# A minibinder for a polymer-forming cytoskeletal protein

The target was a polymer-forming cytoskeletal protein from a Burkholderiales bacterium.

Target sequence: MIVGRNVKLKGVEISDCELVVVEGQVEASVASKGMQIAKPGALKGTATIDVAEIDGDFTGELTVRQKLVINGTGRVSGTIRYGSLIVAEGGEVTGDVRRIDDAGTPTLTVPVDARTPGVRERTN

Starting binder, 80 residues: SGEIKEIEVIIRELDGKEVVQVILHRGKQATAKGFKSIEKAIEYIKKNFKELKGKPFKVSSEIDPEKAEELAKILEKLLN

Co-folded model of the target and the binder:
Amino acid sequence: MIVGRNVKLKGVEISDCELVVVEGQVEASVASKGMQIAKPGALKGTATIDVAEIDGDFTGELTVRQKLVINGTGRVSGTIRYGSLIVAEGGEVTGDVRRIDDAGTPTLTVPVDARTPGVRERTN
Amino acid sequence: SGEIKEIEVIIRELDGKEVVQVILHRGKQATAKGFKSIEKAIEYIKKNFKELKGKPFKVSSEIDPEKAEELAKILEKLLN
Repeated sequence: MIVGRNVKLKGVEISDCELVVVEGQVEASVASKGMQIAKPGALKGTATIDVAEIDGDFTGELTVRQKLVINGTGRVSGTIRYGSLIVAEGGEVTGDVRRIDDAGTPTLTVPVDARTPGVRERTN
Repeated sequence: SGEIKEIEVIIRELDGKEVVQVILHRGKQATAKGFKSIEKAIEYIKKNFKELKGKPFKVSSEIDPEKAEELAKILEKLLN
């Protein structure tokens, strides 16, 4: 499903899609396996997606079960839950941003005293 | 809007290219920004030094723990 560049949709529910491409202005509840928000597209509302790629704007509640990629023009805000999050150069995500608890994606972490490894006593 | 509580830096890979994510935690709120290199991430941190100085930080890498350790040493000197 493609919502074209000059289209404005409000108060709709979009579900059971393999891919939703947002190029216009959309206020909706979206449930899809894939989603793309192109620039200058915008989605405001609630989205539950497996794999998402954001070049435009999202505001609201976003759940991306597998992979969320925010590209260089992408702006995402609100309550964000993800399996894996990649923010490319220039992209920005702001709000209540947390991994889905059962995502289980490993990260390589510098040890517990990582506040200032090797130089401690910065805390007051 | 809130005071920075913690700085998190994650070195990742997207399509064979390095991506450095900087996450500024303000309690329940956070801002995440992406950079194409460690140098660009450091440049961003320098520009925001007043807000970031003395804040706890952590660094991790999905691809290279040695790079994470090197970056942690740089941030240690920078955020002193």

All structures and effects described here came from comparing computed models, and none was measured.

## Strand 2 and its neighbours

The first design carried V19S, in binder strand 2, where the valine grazed target Val87 and Ala88. For predicted binding, the mutation left the binder on par with its parent sequence and was not kept. Serine still brushed target Val87, suggesting that little depended on this marginal contact.

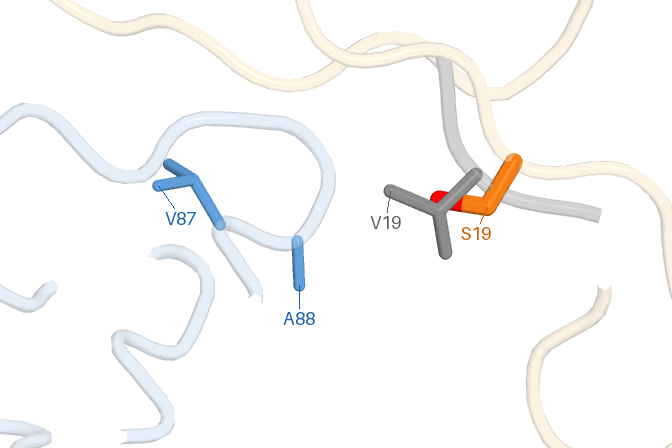
V19S beside target Val87 and Ala88, with the old side chain gray, the new one orange and target residues blue. Throughout, dashed lines are the polar contacts of just the one model drawn; only those that persist from model to model count as bonds in the text.

V19L, Q21E, A32G and E62K came together. Besides Val19, this altered binder Gln21, which lay against target Ile86 and Val87 and hydrogen-bonded to the Val87 backbone; binder Ala32, whose backbone paired with target Val93; and binder Glu62, which had no stable contact. With these applied, predicted binding went down. No reliable pose emerged, so the cause stayed unclear.

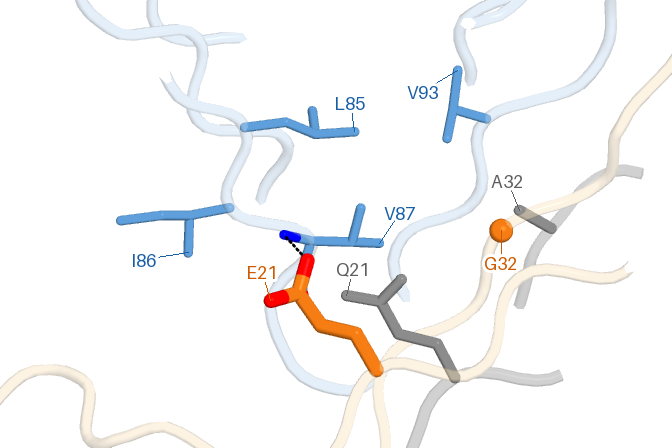
Q21E and A32G with target Leu85, Ile86, Val87 and Val93.

The next design combined L14V, Q29T, K36S and K58R. Binder Leu14 had rested on target Val69 and Ile86, Gln29 on target Gly95, and Lys36 on target Glu89, while Lys58 had no lasting partner. This variant's computed binding was weaker than the parent's, and its placement was uncertain. Shortening three contacting side chains may have cost packing.

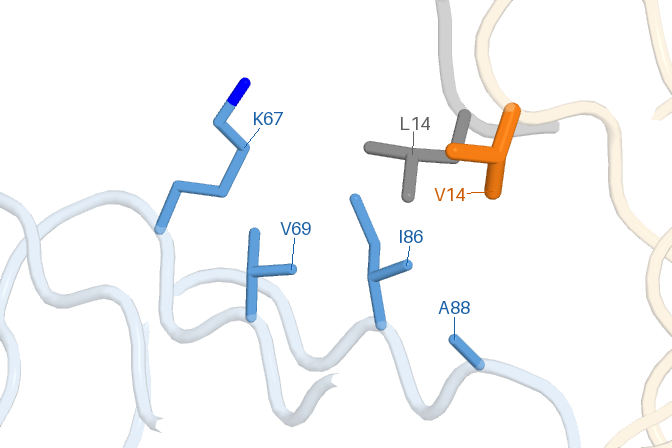
L14V with target Lys67, Val69, Ile86 and Ala88.

## Strand 3 and the adjoining surface

A32R changed a strand 3 residue whose only contact was its backbone bond with target Val93. It made the binder far superior in predicted binding, and the design became the parent sequence. In a shifted pose, arginine kept that bond, lay across target Leu85, Val87 and Val93, and hydrogen-bonded to target Tyr82 and the Asn124 backbone. Binder Gly34 also gained a backbone bond with target Gly91. Arginine probably suited the site because its long stem could cover hydrophobic residues while its tip reached polar partners.

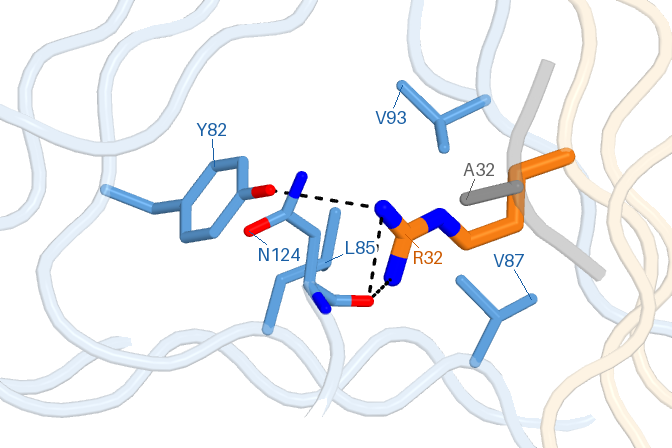
A32R with target Tyr82, Leu85, Val87, Val93 and Asn124.

Q21N shortened the binder amide that bonded to the target Val87 backbone, and E62K reversed a loop charge with no stable contact. With both applied, predicted binding went up, and both were carried forward. The pose shifted: binder Asn21 kept the bond and packed against target Val87, while binder Arg32 gained a bond to the target Leu85 backbone and binder Arg12 one to target Ser84. The shorter amide may have seated the binder more snugly, although binder Lys62, still without a partner, could also have contributed.

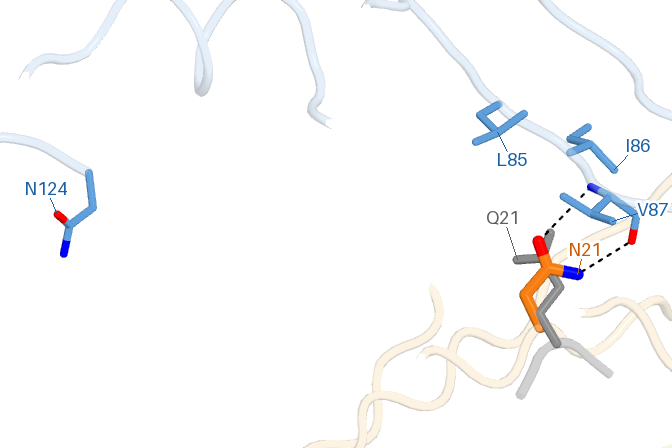
Q21N with target Leu85, Ile86, Val87 and Asn124.

Q29E and A30S both faced target Gly95, which binder Gln29 touched and binder Ala30 bonded through its backbone. This variant's modelled binding matched the parent's, and it was set aside. Both contacts survived, presumably because neither needed a particular side chain, though binder Arg32 lost its bond to target Tyr82.

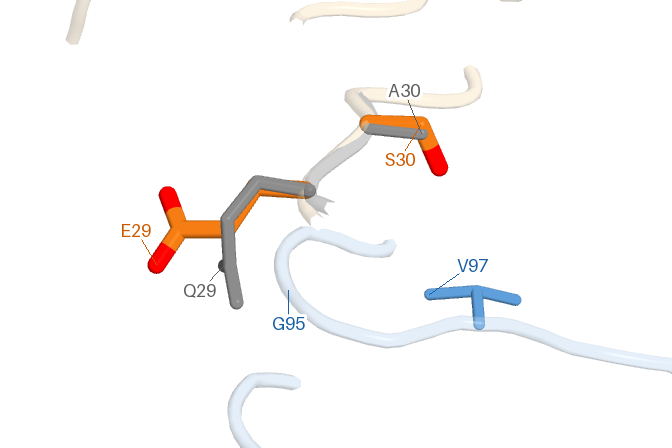
A30S and Q29E near target Gly95 and Val97, with the old binder laid onto the new pose.

R32A removed the binder side chain that spanned target Tyr82, Leu85, Val87 and Val93. It left the binder far inferior in predicted binding. Alanine retained only the backbone bond with target Val93, so strand pairing apparently could not replace the arginine's packing and polar bonds.

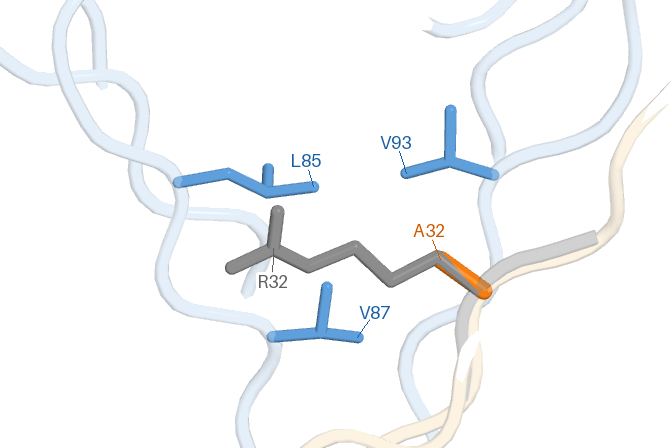
R32A near target Leu85, Val87 and Val93, with the old binder laid onto the new pose.

Another design joined R12Y, V19Y, T31S and R32Q. Binder Arg12 had bonded to target Ser84 and the Leu85 backbone and touched Ile86. Binder Val19 grazed target Val87 and Ala88, Thr31 leaned on target Glu92, and Arg32 covered the patch around target Val87. With these mutations, predicted binding fell sharply and the model found no dependable pose. Losing Arg32 was a plausible cause, though not an isolated one.

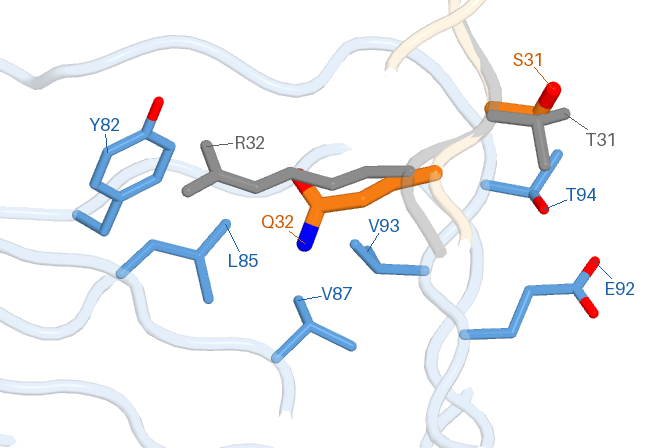
R32Q and T31S near target Tyr82, Leu85, Val87, Glu92, Val93 and Thr94, with the variant laid onto the earlier pose.

R12Y, N21L, R32A and K62E replaced the same two binder arginines, the asparagine bonded to target Val87, and the unpartnered loop lysine. This variant's computed binding was much weaker than the parent's, and its position was unresolved. R32A alone had been very costly, so the other mutations could not be judged.

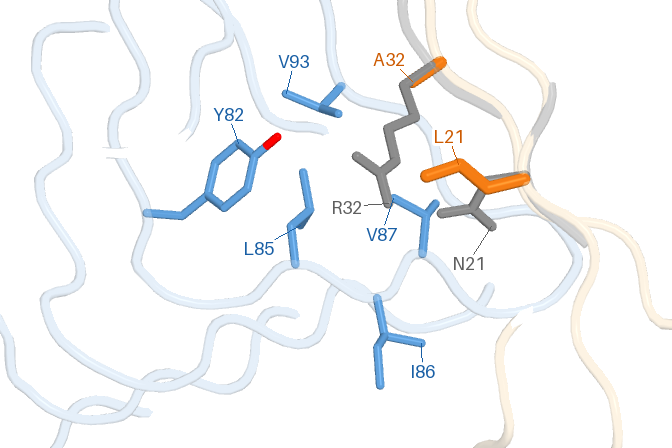
R32A and N21L near target Tyr82, Leu85, Ile86, Val87 and Val93, with the variant laid onto the earlier pose.

## The flanks of the paired strands

R12Q, Q29E, A30S and K40R followed. Binder Arg12 had contacted target Ser84, Leu85 and Ile86, binder Gln29 and Ala30 faced target Gly95, and Lys40, in binder helix 1, had no steady partner. The set made the binder superior in predicted binding and formed the new parent sequence. Binder Gln12 kept only the bond to the target Leu85 backbone. Binder Arg40 formed a salt bridge with target Glu89, which also gained a hydrogen bond involving backbone with binder Lys36. Since Q29E and A30S had been neutral together, the new charge pair was an attractive explanation, but R12Q could not be excluded.

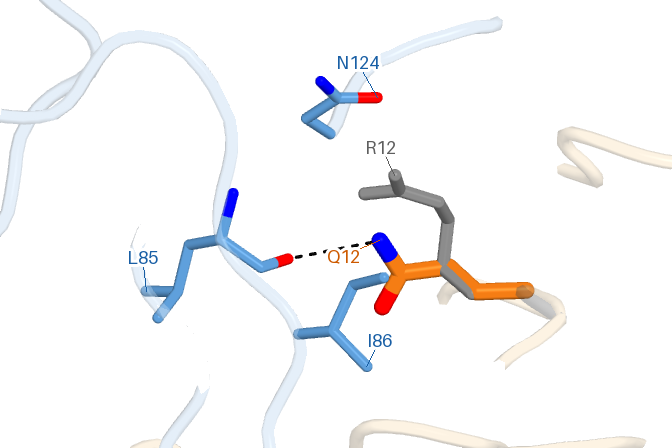
R12Q near target Leu85, Ile86 and Asn124, with the old binder laid onto the new pose.

E29L put a hydrophobic side chain where the binder's glutamate touched target Gly95. Predicted binding stayed flat, and the mutation was dropped. Leucine also reached target Asp96 in a shifted pose, but the similar results for glutamine, glutamate and leucine suggested a tolerant position.

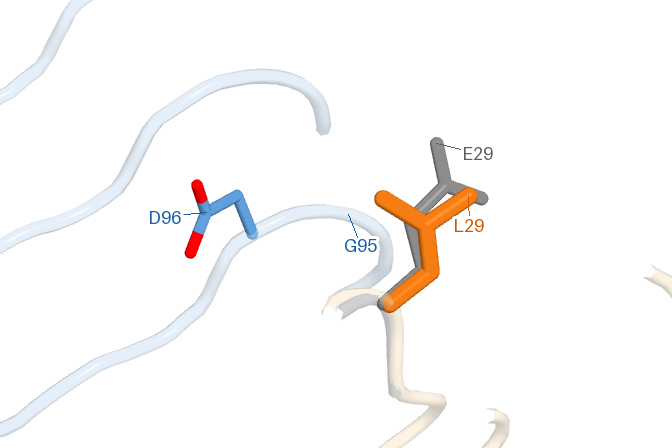
E29L with target Gly95 and Asp96.

Q12S, K28E, R32T and E66F came as a group. Binder Gln12 had bonded to the target Leu85 backbone, Lys28 by now formed a salt bridge with target Asp96, Arg32 spanned target Tyr82 to Val93, and Glu66 had no stable contact. This variant's modelled binding was far weaker than the parent's. Binder Ser12 lost contact, and binder Glu28 gained a salt bridge with target Arg98 but sat near the like charge of Asp96. Binder Thr32 kept only its backbone pairing and packing on target Val87. The lost polar bonds probably added up.

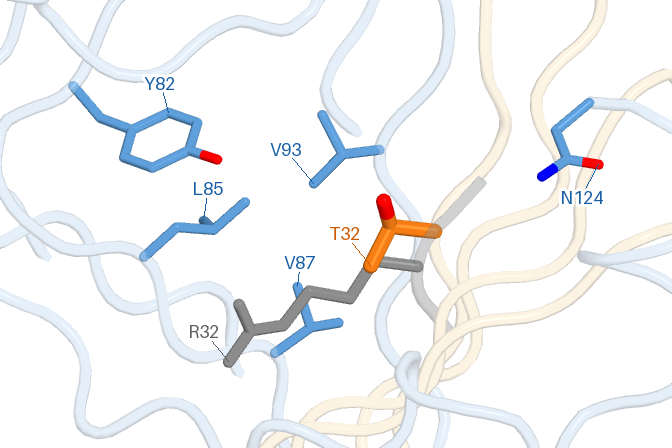
R32T with target Tyr82, Leu85, Val87, Val93 and Asn124.

L14N, R32M, K33E and A68V altered binder Leu14, on target Val69 and Ile86; Arg32, on its usual patch; Lys33, against target Glu92; and Ala68, which had no partner. They made the binder far inferior in predicted binding. Binder Met32 preserved the packing on target Leu85 and Val87 but not the side-chain hydrogen bonds. Binder Asn14 traded target Val69 for a bond to Lys67, and binder Glu33 approached the like charge of target Glu92. Any of these could have hurt.

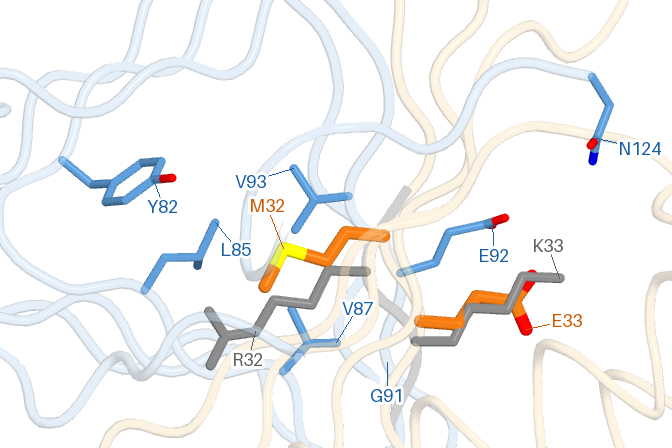
R32M and K33E with target Tyr82, Leu85, Val87, Gly91, Glu92, Val93 and Asn124.

## The periphery and the contacts around target Val87

V59W enlarged a binder strand 4 residue that had no steady contact. With it, predicted binding went down. Tryptophan touched target Pro117 and Val119, near the chain's end, and these added contacts did not explain the decline.

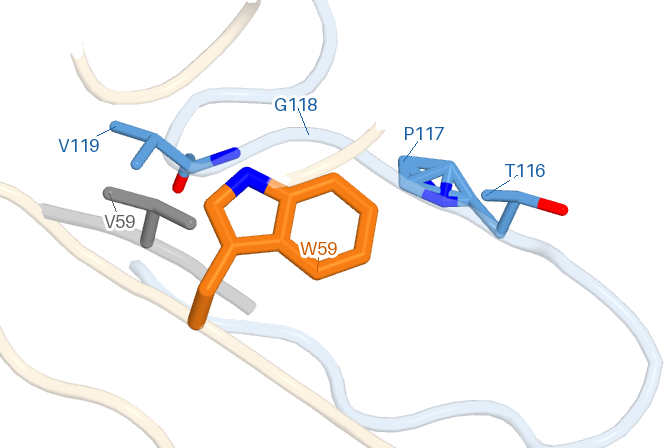
V59W with target Thr116, Pro117, Gly118 and Val119.

N21L and R32A together replaced the binder side chains that bonded to the backbones of target Val87 and Leu85. This variant's computed binding was much weaker than the parent's. Binder Leu21 packed on both residues, but those hydrogen bonds vanished, and in the shifted pose binder Leu14 left target Val69. Hydrophobic contact seemed a poor substitute for what was lost.

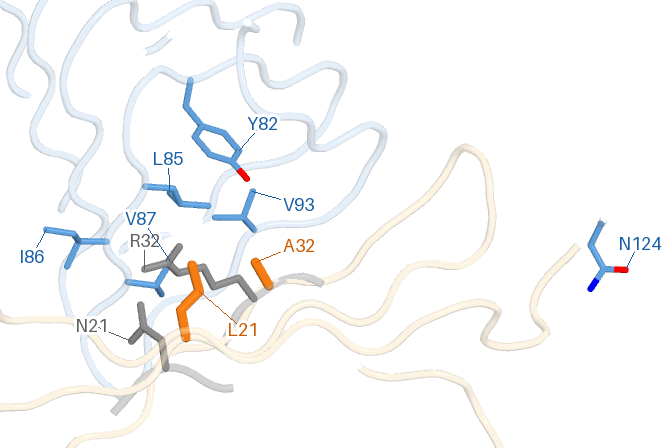
R32A and N21L with target Tyr82, Leu85, Ile86, Val87, Val93 and Asn124.

I10S changed a binder strand 1 residue with no lasting target contact. It made the binder inferior in predicted binding. Serine had no partner either, but the pose moved, bringing other binder residues against target Leu108, Thr109 and Val112. The isoleucine may have supported the binder's own fold.

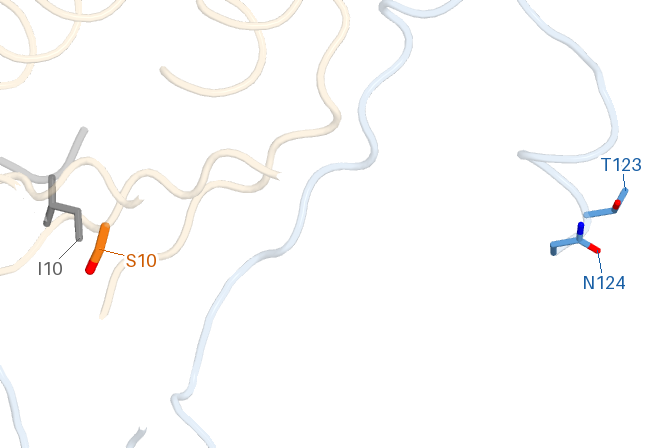
I10S with target Thr123 and Asn124.

E69D and A72V lay in binder helix 2, where neither original residue steadily touched the target. Predicted binding stayed level, and the parent sequence was retained. Although the pose shifted, neither replacement found a partner, which probably explained the indifference.

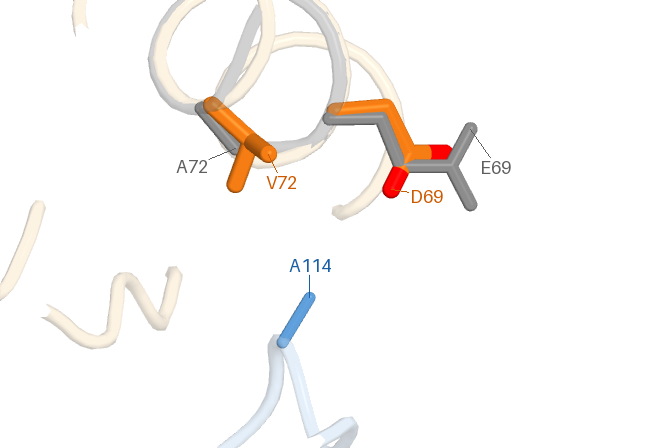
E69D and A72V with target Ala114, the old binder laid onto the new pose.

N21L was also tested alone, replacing the binder amide that packed on target Val87 and bonded to its backbone. This variant's modelled binding was far weaker than the parent's. Leucine kept the packing but could not make the bond. As the pose shifted, binder Gln12 and Arg32 lost the target Leu85 backbone and binder Leu14 lost target Val69, despite new contacts with target Val97 and Glu92. The amide probably helped hold the neighbouring contacts in place.

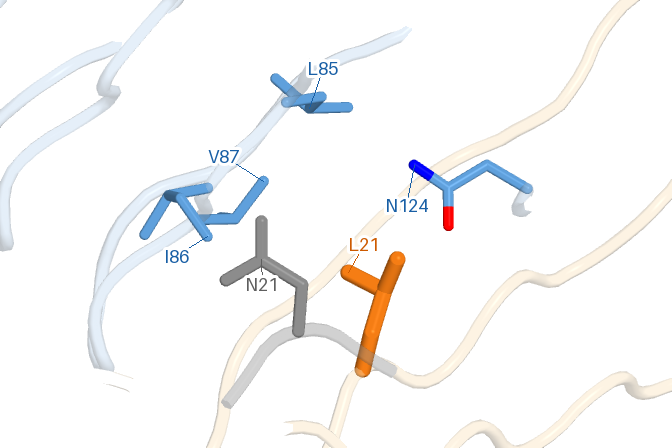
N21L with target Leu85, Ile86, Val87 and Asn124.

## The interface as a whole

The best design carried R12Q, Q21N, Q29E, A30S, A32R, K40R and E62K. It had a confidently modelled interface and was predicted to bind far better than the starting binder.

Final sequence: SGEIKEIEVIIQELDGKEVVNVILHRGKESTRKGFKSIERAIEYIKKNFKELKGKPFKVSSKIDPEKAEELAKILEKLLN

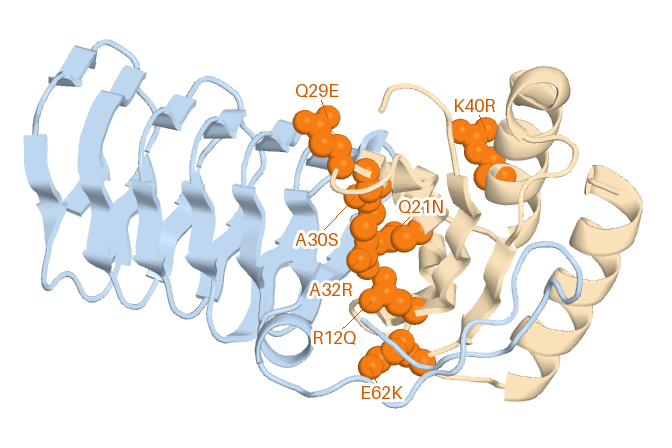
The whole final complex, with the target pale blue, the binder pale orange and side chains that differ from the start as orange spheres.

The predictions favored a binder whose strand 3 paired, through the backbones of residues 30, 32 and 34, with target Gly95, Val93, Gly91 and Gly90. On that framework, two binder side chains stood out. Position 32 needed the reach and polar tip of arginine, covering target Leu85 and Val87 while bonding to Tyr82 and the Leu85 backbone. Position 21 needed an amide, asparagine in the best design, bonded to the target Val87 backbone.

With less certainty, because they changed only in groups, the models favored binder Leu14 on target Val69 and Ile86, a hydrogen-bond donor at binder position 12, and positive charges at binder positions 28, 33 and 40, facing target Asp96, Glu92 and Glu89. Binder position 29 was tolerant, and position 19 accepted serine. The changes to avoid were replacing Arg32, putting leucine at 21, serine at 10 or tryptophan at 59, and probably setting acidic side chains against the target's acidic ones.